# Fitting a helical minibinder to an ester cyclase

A tryptophan offers its broad indole ring at one end of a binding site made mostly of β-strands. The target is an ester cyclase, and the starting design is a 65-residue minibinder that lays two helices across those strands.

Target sequence: MQTLNDIYLAYLDSLNHQAFDELGTFVDDNVEHNGRPFGLSGYRDMLVKDFADIPDLRFEAEILVSDATRLAARLFFDCTPKSIFMDLPVNGRRVQFCEHVFYDFEQAKIRRVWSVLDKVAIERQLG

Starting binder: MEEEEEKEKERKEAIEFLEEAIKEFEEELKRQPGEYSKEQLQQFKEFLDFLEDLKKKLEKEEEEE

Here is the predicted structure of the unmutated complex.
């Protein structure tokens, strides 16, 4: 049986290959994101838009902590948003920032996501 | 022996991460209190409880070493 950490790392690998047709393997049909009922299609649309806005986006986990059904991660990003990102005019500058993200899994699929990105780190790099 | 030291280092890093994450989410909740419904606030609180519980489990393991 796979651990939740193993499942999550496979999920990140699928994102990094933009294998969004396979997203339902990892994400529940009724997934919520920051308390909003995105559903699988909305969650997929968000990721598609993220990669469109940031073509060199890559998900890298720095820290993973989990129990049987929940996982917390610190993700690291080193990427180049094309224009506006988080209401900041990044405009093609390469930035580094972290995300603290938390997951509730049901039947080994992501059911709820709570995410906070380190916007201040990006602001400092923009000057 | 190096494996045990690495596990302890990873545990300490995880505890620090959880402390930072709990604080960050608490601050996020304060920053935009009107942006969240009652249900969202309850989910936030439940999630914070999970983070605290996970941190306590890791701290307990650290003390036993």
């Amino acid at each position: 049986m796979q651990t939740l950490n193993d499942i999550y790392l496979a999920y990140l690998d699928s994102l990094n290959h933009q294998a969004f047709d396979e997203l339902g393997t990892f994400v529940d049909d009724n997934v919520e994101h920051n308390g909003r009922p995105f559903g699988l299609s909305g969650y997929r649309d968000m990721l598609v838009k993220d990669f469109a806005d940031i073509p060199d986006l890559r998900f890298e986990a720095e820290i993973l902590v989990s129990d049987a059904t929940r996982l917390a991660a610190r993700l690291f990003f080193d990427c180049t948003p094309k224009s506006i990102f988080m209401d900041l005019p990044v405009n093609g500058r390469r930035v580094q920032f972290c995300e603290h993200v938390f997951y509730d899994f049901e039947q080994a699929k992501i059911r709820r996501v709570w995410s906070v990105l380190d916007k201040v780190a990006i602001e400092r790099q923009l000057g | 022996m190096e494996e045990e030291e690495e596990k302890e280092k990873e545990r300490k890093e995880a505890i620090e991460f959880l402390e930072e994450a709990i604080k960050e989410f608490e601050e996020e909740l304060k920053r935009q209190p009107g942006e969240y419904s009652k249900e969202q606030l309850q989910q936030f609180k439940e999630f914070l409880d999970f983070l605290e519980d996970l941190k306590k489990k890791l701290e307990k393991e650290e003390e036993e070493e």

Every structure and binding outcome here is a computed prediction, with no assay behind it.

That tryptophan is the target's W114. Along with the target's F102, it meets the binder's F25 and F47. Elsewhere, the binder's F17 rests on a patch including target I63, V65 and A72, and its E20 pairs with target R74. Each mutant is built on, and compared with, the best design so far: the incumbent.

## K to Q at position 12

Q: Does K to Q at position 12 leave predicted binding better or worse?

A: Neither; it looks about equal. This position in the binder's first helix makes no lasting target contact with either side chain, which probably explains why removing the charge matters little. The starting design remains the incumbent.

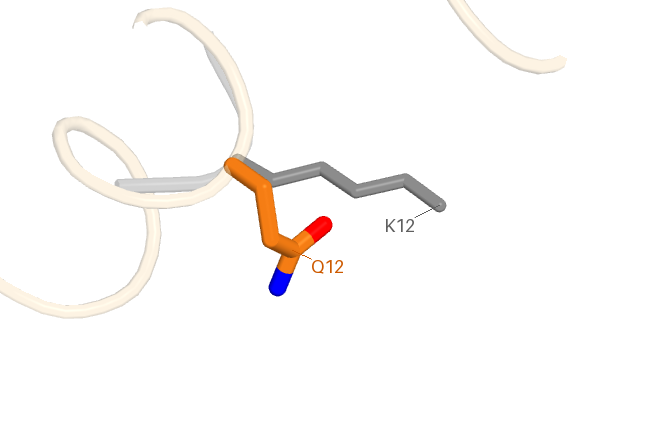
K to Q at position 12, with the old side chain gray and the new one orange; target residues, blue in these close-ups, are too distant to appear here. Dashes in these pictures mark polar contacts in a single prediction; some don't hold up in repeat predictions, and the text doesn't count them.

## A to Q at position 14, E to L at 24, F to V at 44

Q: What's the verdict on these three substitutions?

A: Favourable: predicted binding improves. In the first helix, alanine 14 only grazes target I63 and V65, whereas glutamine reaches far enough to hydrogen-bond with the target's L64 backbone and lie against V65. Leucine 24 keeps glutamate's packing against target H100, but gives up the hydrogen bond to it and the contact with V116. In the second helix, the smaller valine 44 still meets target W114. The credit cannot be divided, and all three carry forward.

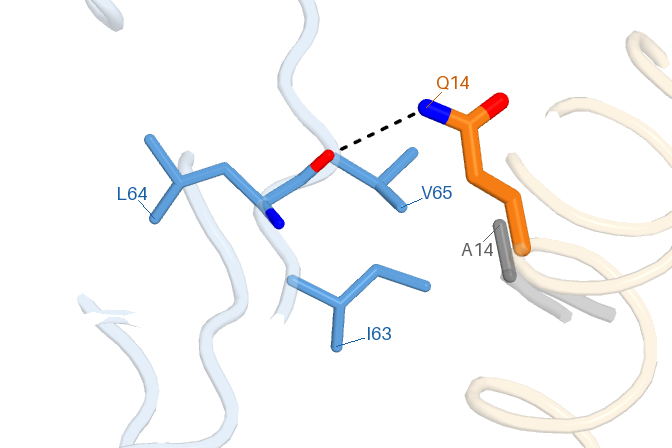
A to Q at position 14, beside target I63, L64 and V65.

## E to R at position 13, L to A at 18, L to Y at 54

Q: Does this trio undermine what the incumbent does well?

A: Yes, predicted binding is far weaker. Arginine 13 swaps a glancing contact with target I63 for a hydrogen bond to the target's E62 backbone. Alanine 18 loses leucine's light touch on target V65, while tyrosine 54 keeps its position's contact there. Binder A21 also leaves target F102, and binder F50 leaves L71 and A72. The lost packing may outweigh the new bond. The incumbent stays.

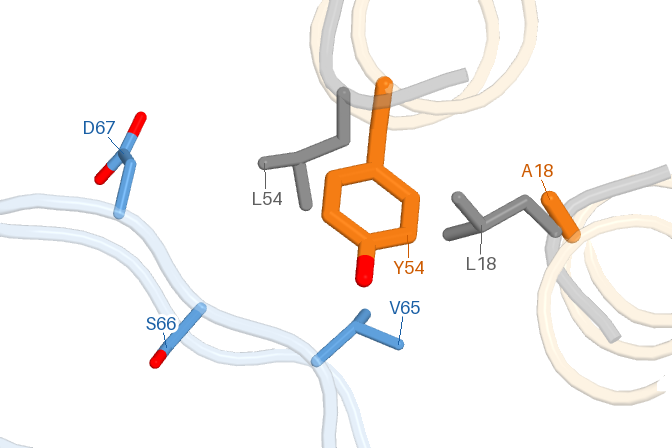
L to Y at position 54 and L to A at 18, with target V65, S66 and D67.

## Q to L at position 43

Q: Is my colleague right that Q to L at position 43 weakens predicted binding?

A: No, it is comparable. This second-helix glutamine hydrogen-bonds to target E32 and lies against R112 and W114. Leucine cannot make the bond but preserves the packing, suggesting that the bond is dispensable or that a greasier side chain compensates. The incumbent keeps glutamine.

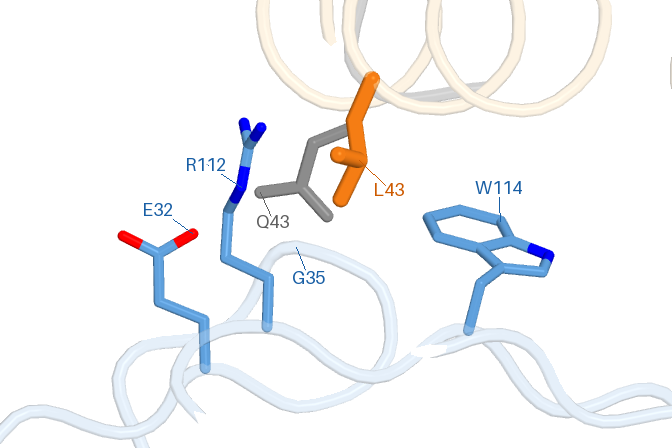
Q to L at position 43, among target E32, G35, R112 and W114.

## E to M at position 20

Q: Does E to M at position 20 help or hurt?

A: It hurts predicted binding badly. The binder's glutamate forms a salt bridge with target R74; neutral methionine settles against target H100 instead. Binder Q43 also loses touch with target R112. As the only substitution, this is good evidence that R74 favors an oppositely charged partner. Glutamate stays.

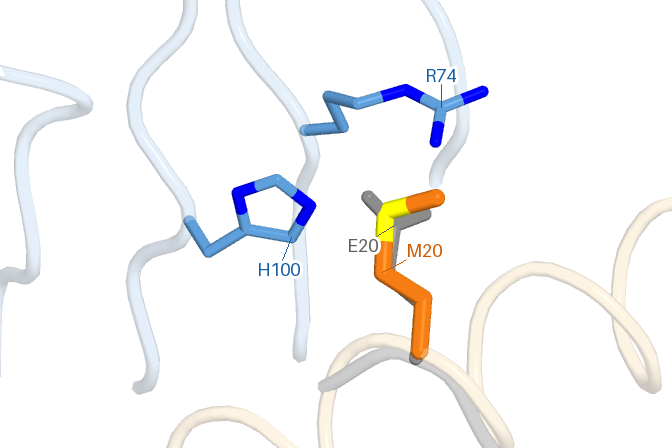
E to M at position 20, near target R74 and H100.

## Q to M at position 14

Q: With Q to M at position 14, how does the binder compare with the incumbent?

A: It is predicted to bind far worse. Glutamine's amide bonds to the target's L64 backbone while its side chain rests on V65. Methionine is similar in length but lacks the amide, which may be the trouble. The mutant cannot be placed reliably on the target, so its contacts offer no explanation. Glutamine stays.

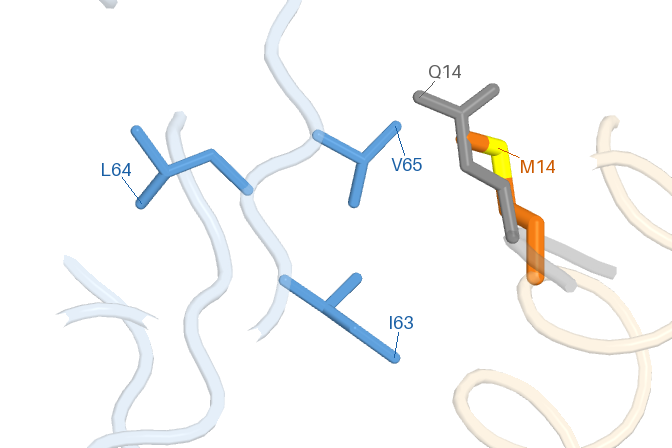
Q to M at position 14, with target I63, L64 and V65.

## F to I at position 47

Q: What's the verdict on F to I at position 47?

A: Favourable, with stronger predicted binding. From the second helix, phenylalanine spreads across target F102, Y103, D104 and W114. Isoleucine touches just F102 and W114. Binder E20 gains a hydrogen bond to target H100 and binder F50 reaches F102, although binder A21 and F25 lose that ring. A compact hydrophobe perhaps lets the helices seat better, despite touching less itself. This mutant becomes the incumbent.

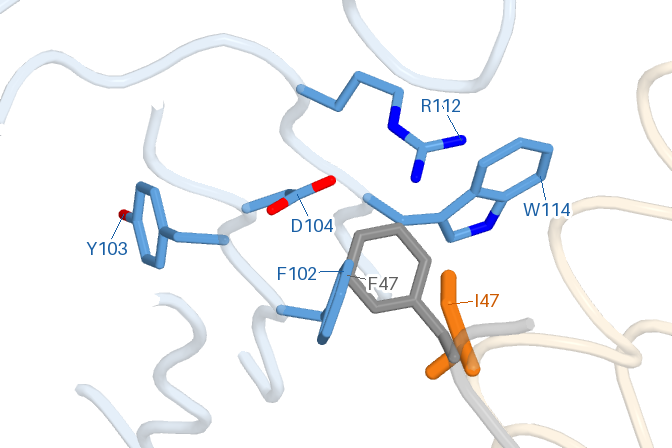
F to I at position 47, facing target F102, Y103, D104 and W114.

## L to S at position 18, Q to M at 40, L to R at 58

Q: Do these substitutions undermine the incumbent's interface?

A: Yes, severely, in the model. Serine 18 and arginine 58 put polar groups where leucines touched target V65, the latter only faintly, and neither holds a target contact. Methionine 40 still meets target W114 and lies against N34, but loses glutamine's hydrogen bond to the N34 backbone. The binder shifts, breaking the bonds from its Q14 to target L64 and its E20 to target H100. Any of the three could be responsible, and none is kept.

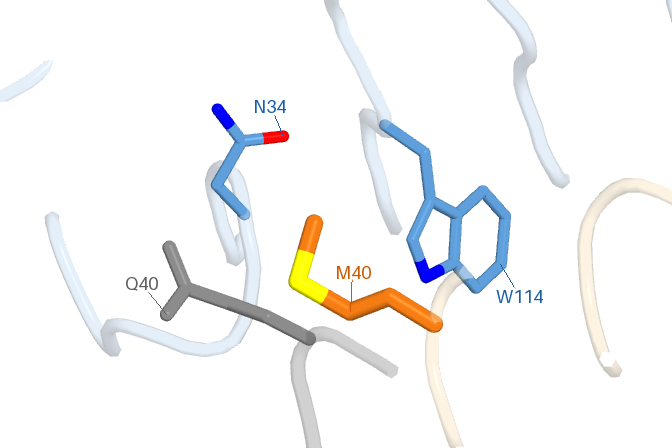
Q to M at position 40 near target N34 and W114, with the old binder laid onto the new pose.

## E to M at position 28, Q to Y at 40, Q to F at 43

Q: My colleague expects this mutant to bind more poorly. Does the prediction agree?

A: Yes, by a wide margin. Methionine 28 trades target V116 for W114. Tyrosine 40 hydrogen-bonds to the target backbone at V113 rather than N34. Phenylalanine 43 gives up target E32 and W114 for Y103, D104 and R112. Farther away, binder Q14 loses its bond to target L64 and binder L18 leaves V65, so extra bulk near W114 may unseat the other end. The incumbent stands.

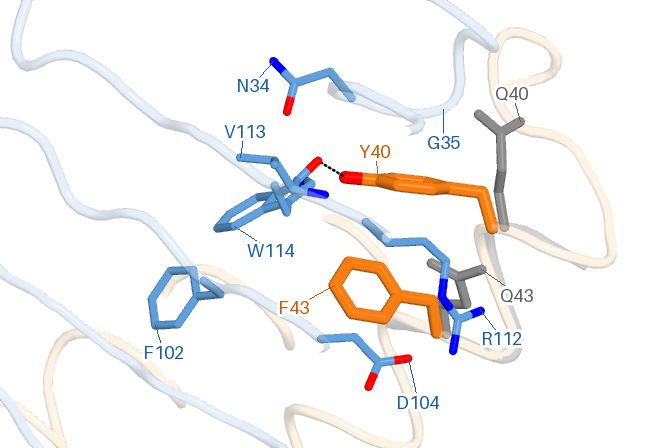
Q to Y at position 40 and Q to F at 43 around target N34, R112, V113 and W114, with the old binder laid onto the new pose.

## Y to L at position 36, F to W at 50, E to A at 63

Q: Does this combination help or hurt?

A: It helps predicted binding. Like phenylalanine, tryptophan 50 meets target R70 and F102, but it also covers D67, L71 and A72. Its ring NH, which phenylalanine lacks, can account for a new hydrogen bond to target D67. Leucine 36, in the binder's loop, retains tyrosine's contact with target W114, and binder position 63 stays clear of the interface. Tryptophan is the likeliest contributor, though it is not tested alone. All three carry forward.

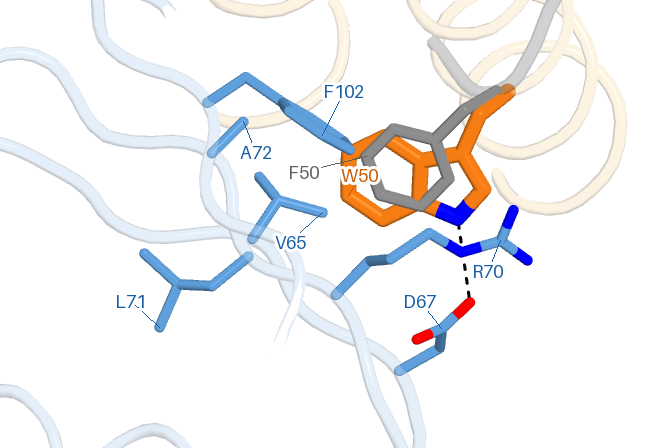
F to W at position 50, against target D67, R70, L71, A72 and F102.

## Q to Y at position 14, E to L at 20, I to W at 47

Q: Do these changes leave binding better or worse than the incumbent's?

A: Much worse, as modelled. Tyrosine 14 contacts target I63 and V65, as glutamine does by now. Leucine 20 touches target H100 but forfeits both the hydrogen bond to it and the R74 salt bridge. Tryptophan 47 extends beyond target F102 and W114 to Y103 and D104, hydrogen-bonding to the latter. Earlier single substitutions make both the lost charge at 20 and the bulk at 47 plausible causes. Nothing is kept.

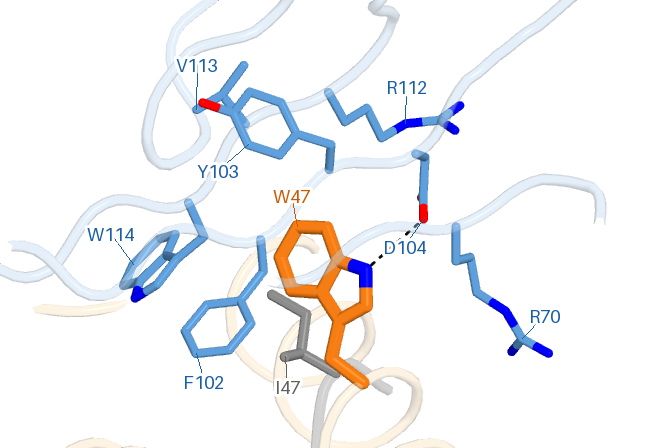
I to W at position 47, with target F102, Y103, D104 and W114.

## E to Y at position 20, E to Y at 28, W to Y at 50

Q: What's the verdict on three tyrosines?

A: Unfavourable, with far weaker predicted binding. Tyrosine 20 lies against target H100 without glutamate's polar links to it and R74. Tyrosine 28 maintains the contact with target V116. Tyrosine 50 exchanges tryptophan's bond to target D67 for bonds to the backbone of L71 and Y103, and no longer covers A72. The missing salt bridge is again a suspect, though not the only one. The incumbent holds.

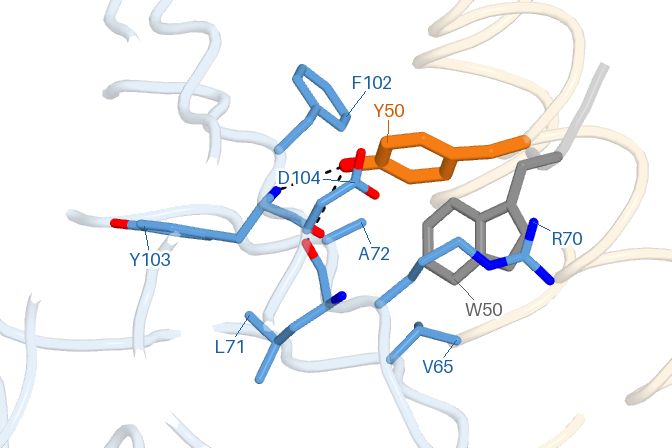
W to Y at position 50, near target R70, L71, F102 and Y103.

## E to S at position 13, F to W at 17, L to W at 24

Q: Does this set undermine what the incumbent already achieves?

A: Yes, predicted binding falls sharply. Serine 13, like glutamate, just brushes target I63. Tryptophan 17 keeps phenylalanine's footprint, adding target F102 and a hydrogen bond to H100. Tryptophan 24 adds target V116 to leucine's H100 contact. However, binder E20 loses its bond to H100, and binder W50 leaves F102. Two large rings may crowd the target histidine, but the contacts do not settle it. The incumbent is unchanged.

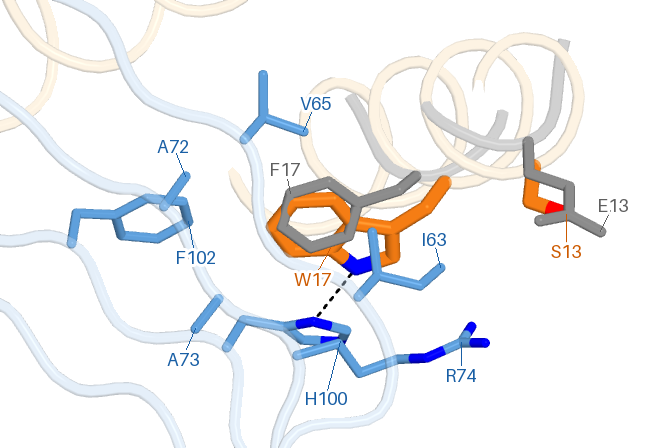
F to W at position 17 and E to S at 13, with target I63, V65, R74, H100 and F102.

## Q to P at position 43

Q: Is it true, as my colleague thinks, that Q to P at position 43 binds more poorly?

A: Yes, far more poorly in the prediction. Proline retains neither glutamine's bond to target E32 nor its contact with W114. Since leucine is tolerated here without that bond, the likelier causes are lost packing and helix distortion, as proline has no backbone NH. Glutamine stays.

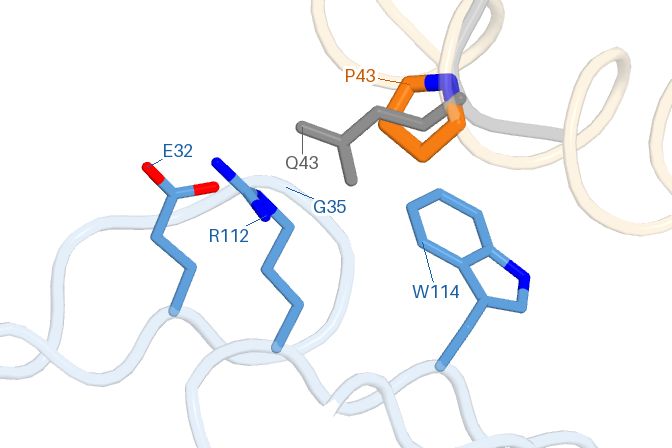
Q to P at position 43, with target E32, R112 and W114.

## F to L at position 25

Q: Does F to L at position 25 help or hurt?

A: It helps, according to the model. This first-helix side chain moves from target W114 and V116 to F102, which binder A21 and L51 now contact too. Binder W50 leaves F102, and binder Q43 loses its bond to target E32. The smaller leucine plausibly lets both helices close around F102. This mutant is the new incumbent.

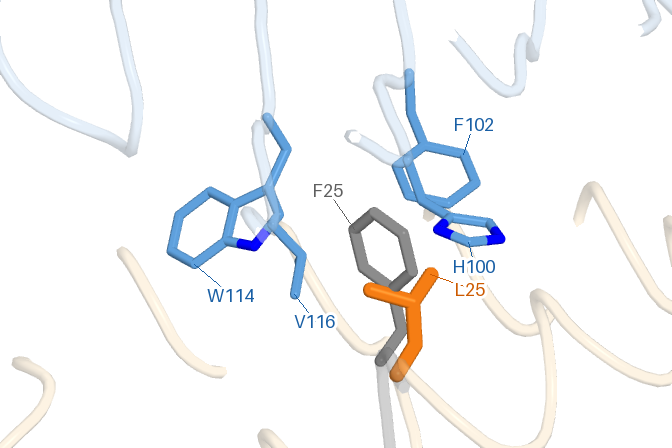
F to L at position 25, among target H100, F102, W114 and V116.

## L to V at position 25, I to D at 47, L to I at 51

Q: Do these substitutions leave predicted binding better or worse?

A: Worse. Valine 25 and isoleucine 51 both preserve the leucines' contact with target F102. Aspartate 47 abandons isoleucine's packing on target F102 and W114 and puts a negative charge close to the target's own D104. That repulsion and lost packing are the most plausible causes, though aspartate is not tested alone. The incumbent stays.

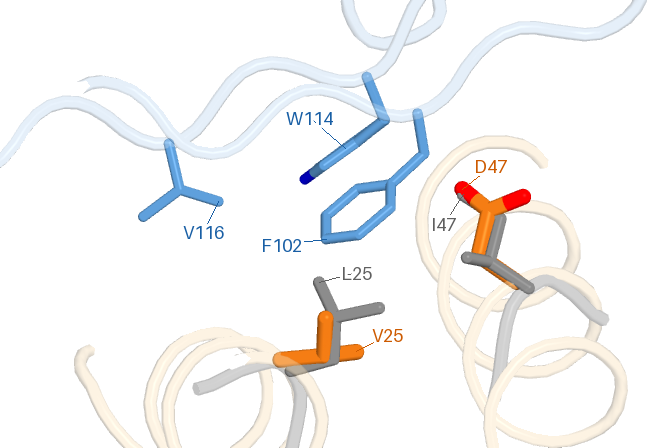
I to D at position 47 and L to V at 25, with target F102, W114 and V116.

## The final design

The best design overall is the mutant that introduces F to L at position 25. It carries Q14, L24, L25, L36, V44, I47, W50 and A63, has a confidently modelled interface, and is predicted to bind far better than the start.

Final binder: MEEEEEKEKERKEQIEFLEEAIKLLEEELKRQPGELSKEQLQQVKEILDWLEDLKKKLEKEEAEE

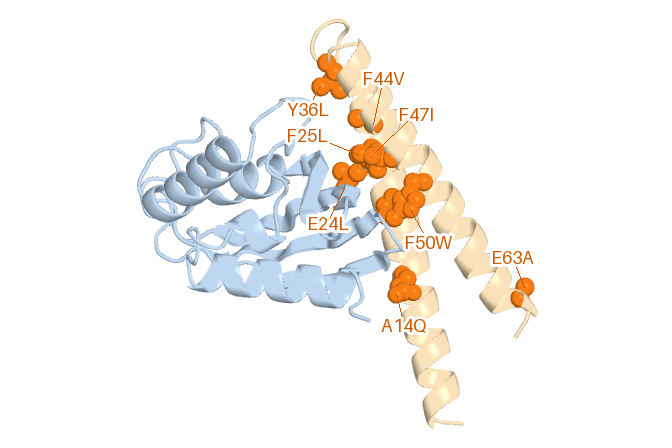
The final complex, with the target pale blue, the binder pale orange and side chains that differ from the start as orange spheres.

## What this target wants

The predictions favor moderately sized hydrophobes over the target's aromatic rings. Binder A21, L25, I47 and L51 gather around target F102, while L36, Q40, Q43, V44 and I47 meet target W114. At positions 25 and 47, an aliphatic side chain outperforms phenylalanine.

Near target V65, they favor keeping binder F17, L18 and L54, with glutamine at 14, although its backbone hydrogen bond is absent from the final model. Tryptophan at 50 appears to suit the surface from target D67 to A72.

The clearest polar preference is glutamate at binder position 20, pairing with target R74 and H100: every mutant replacing it is predicted to bind far worse. The predictions also argue against proline at 43 and methionine at 14 and, less directly, against negative charge at 47, loss of leucine at 18 and several bulky additions at once.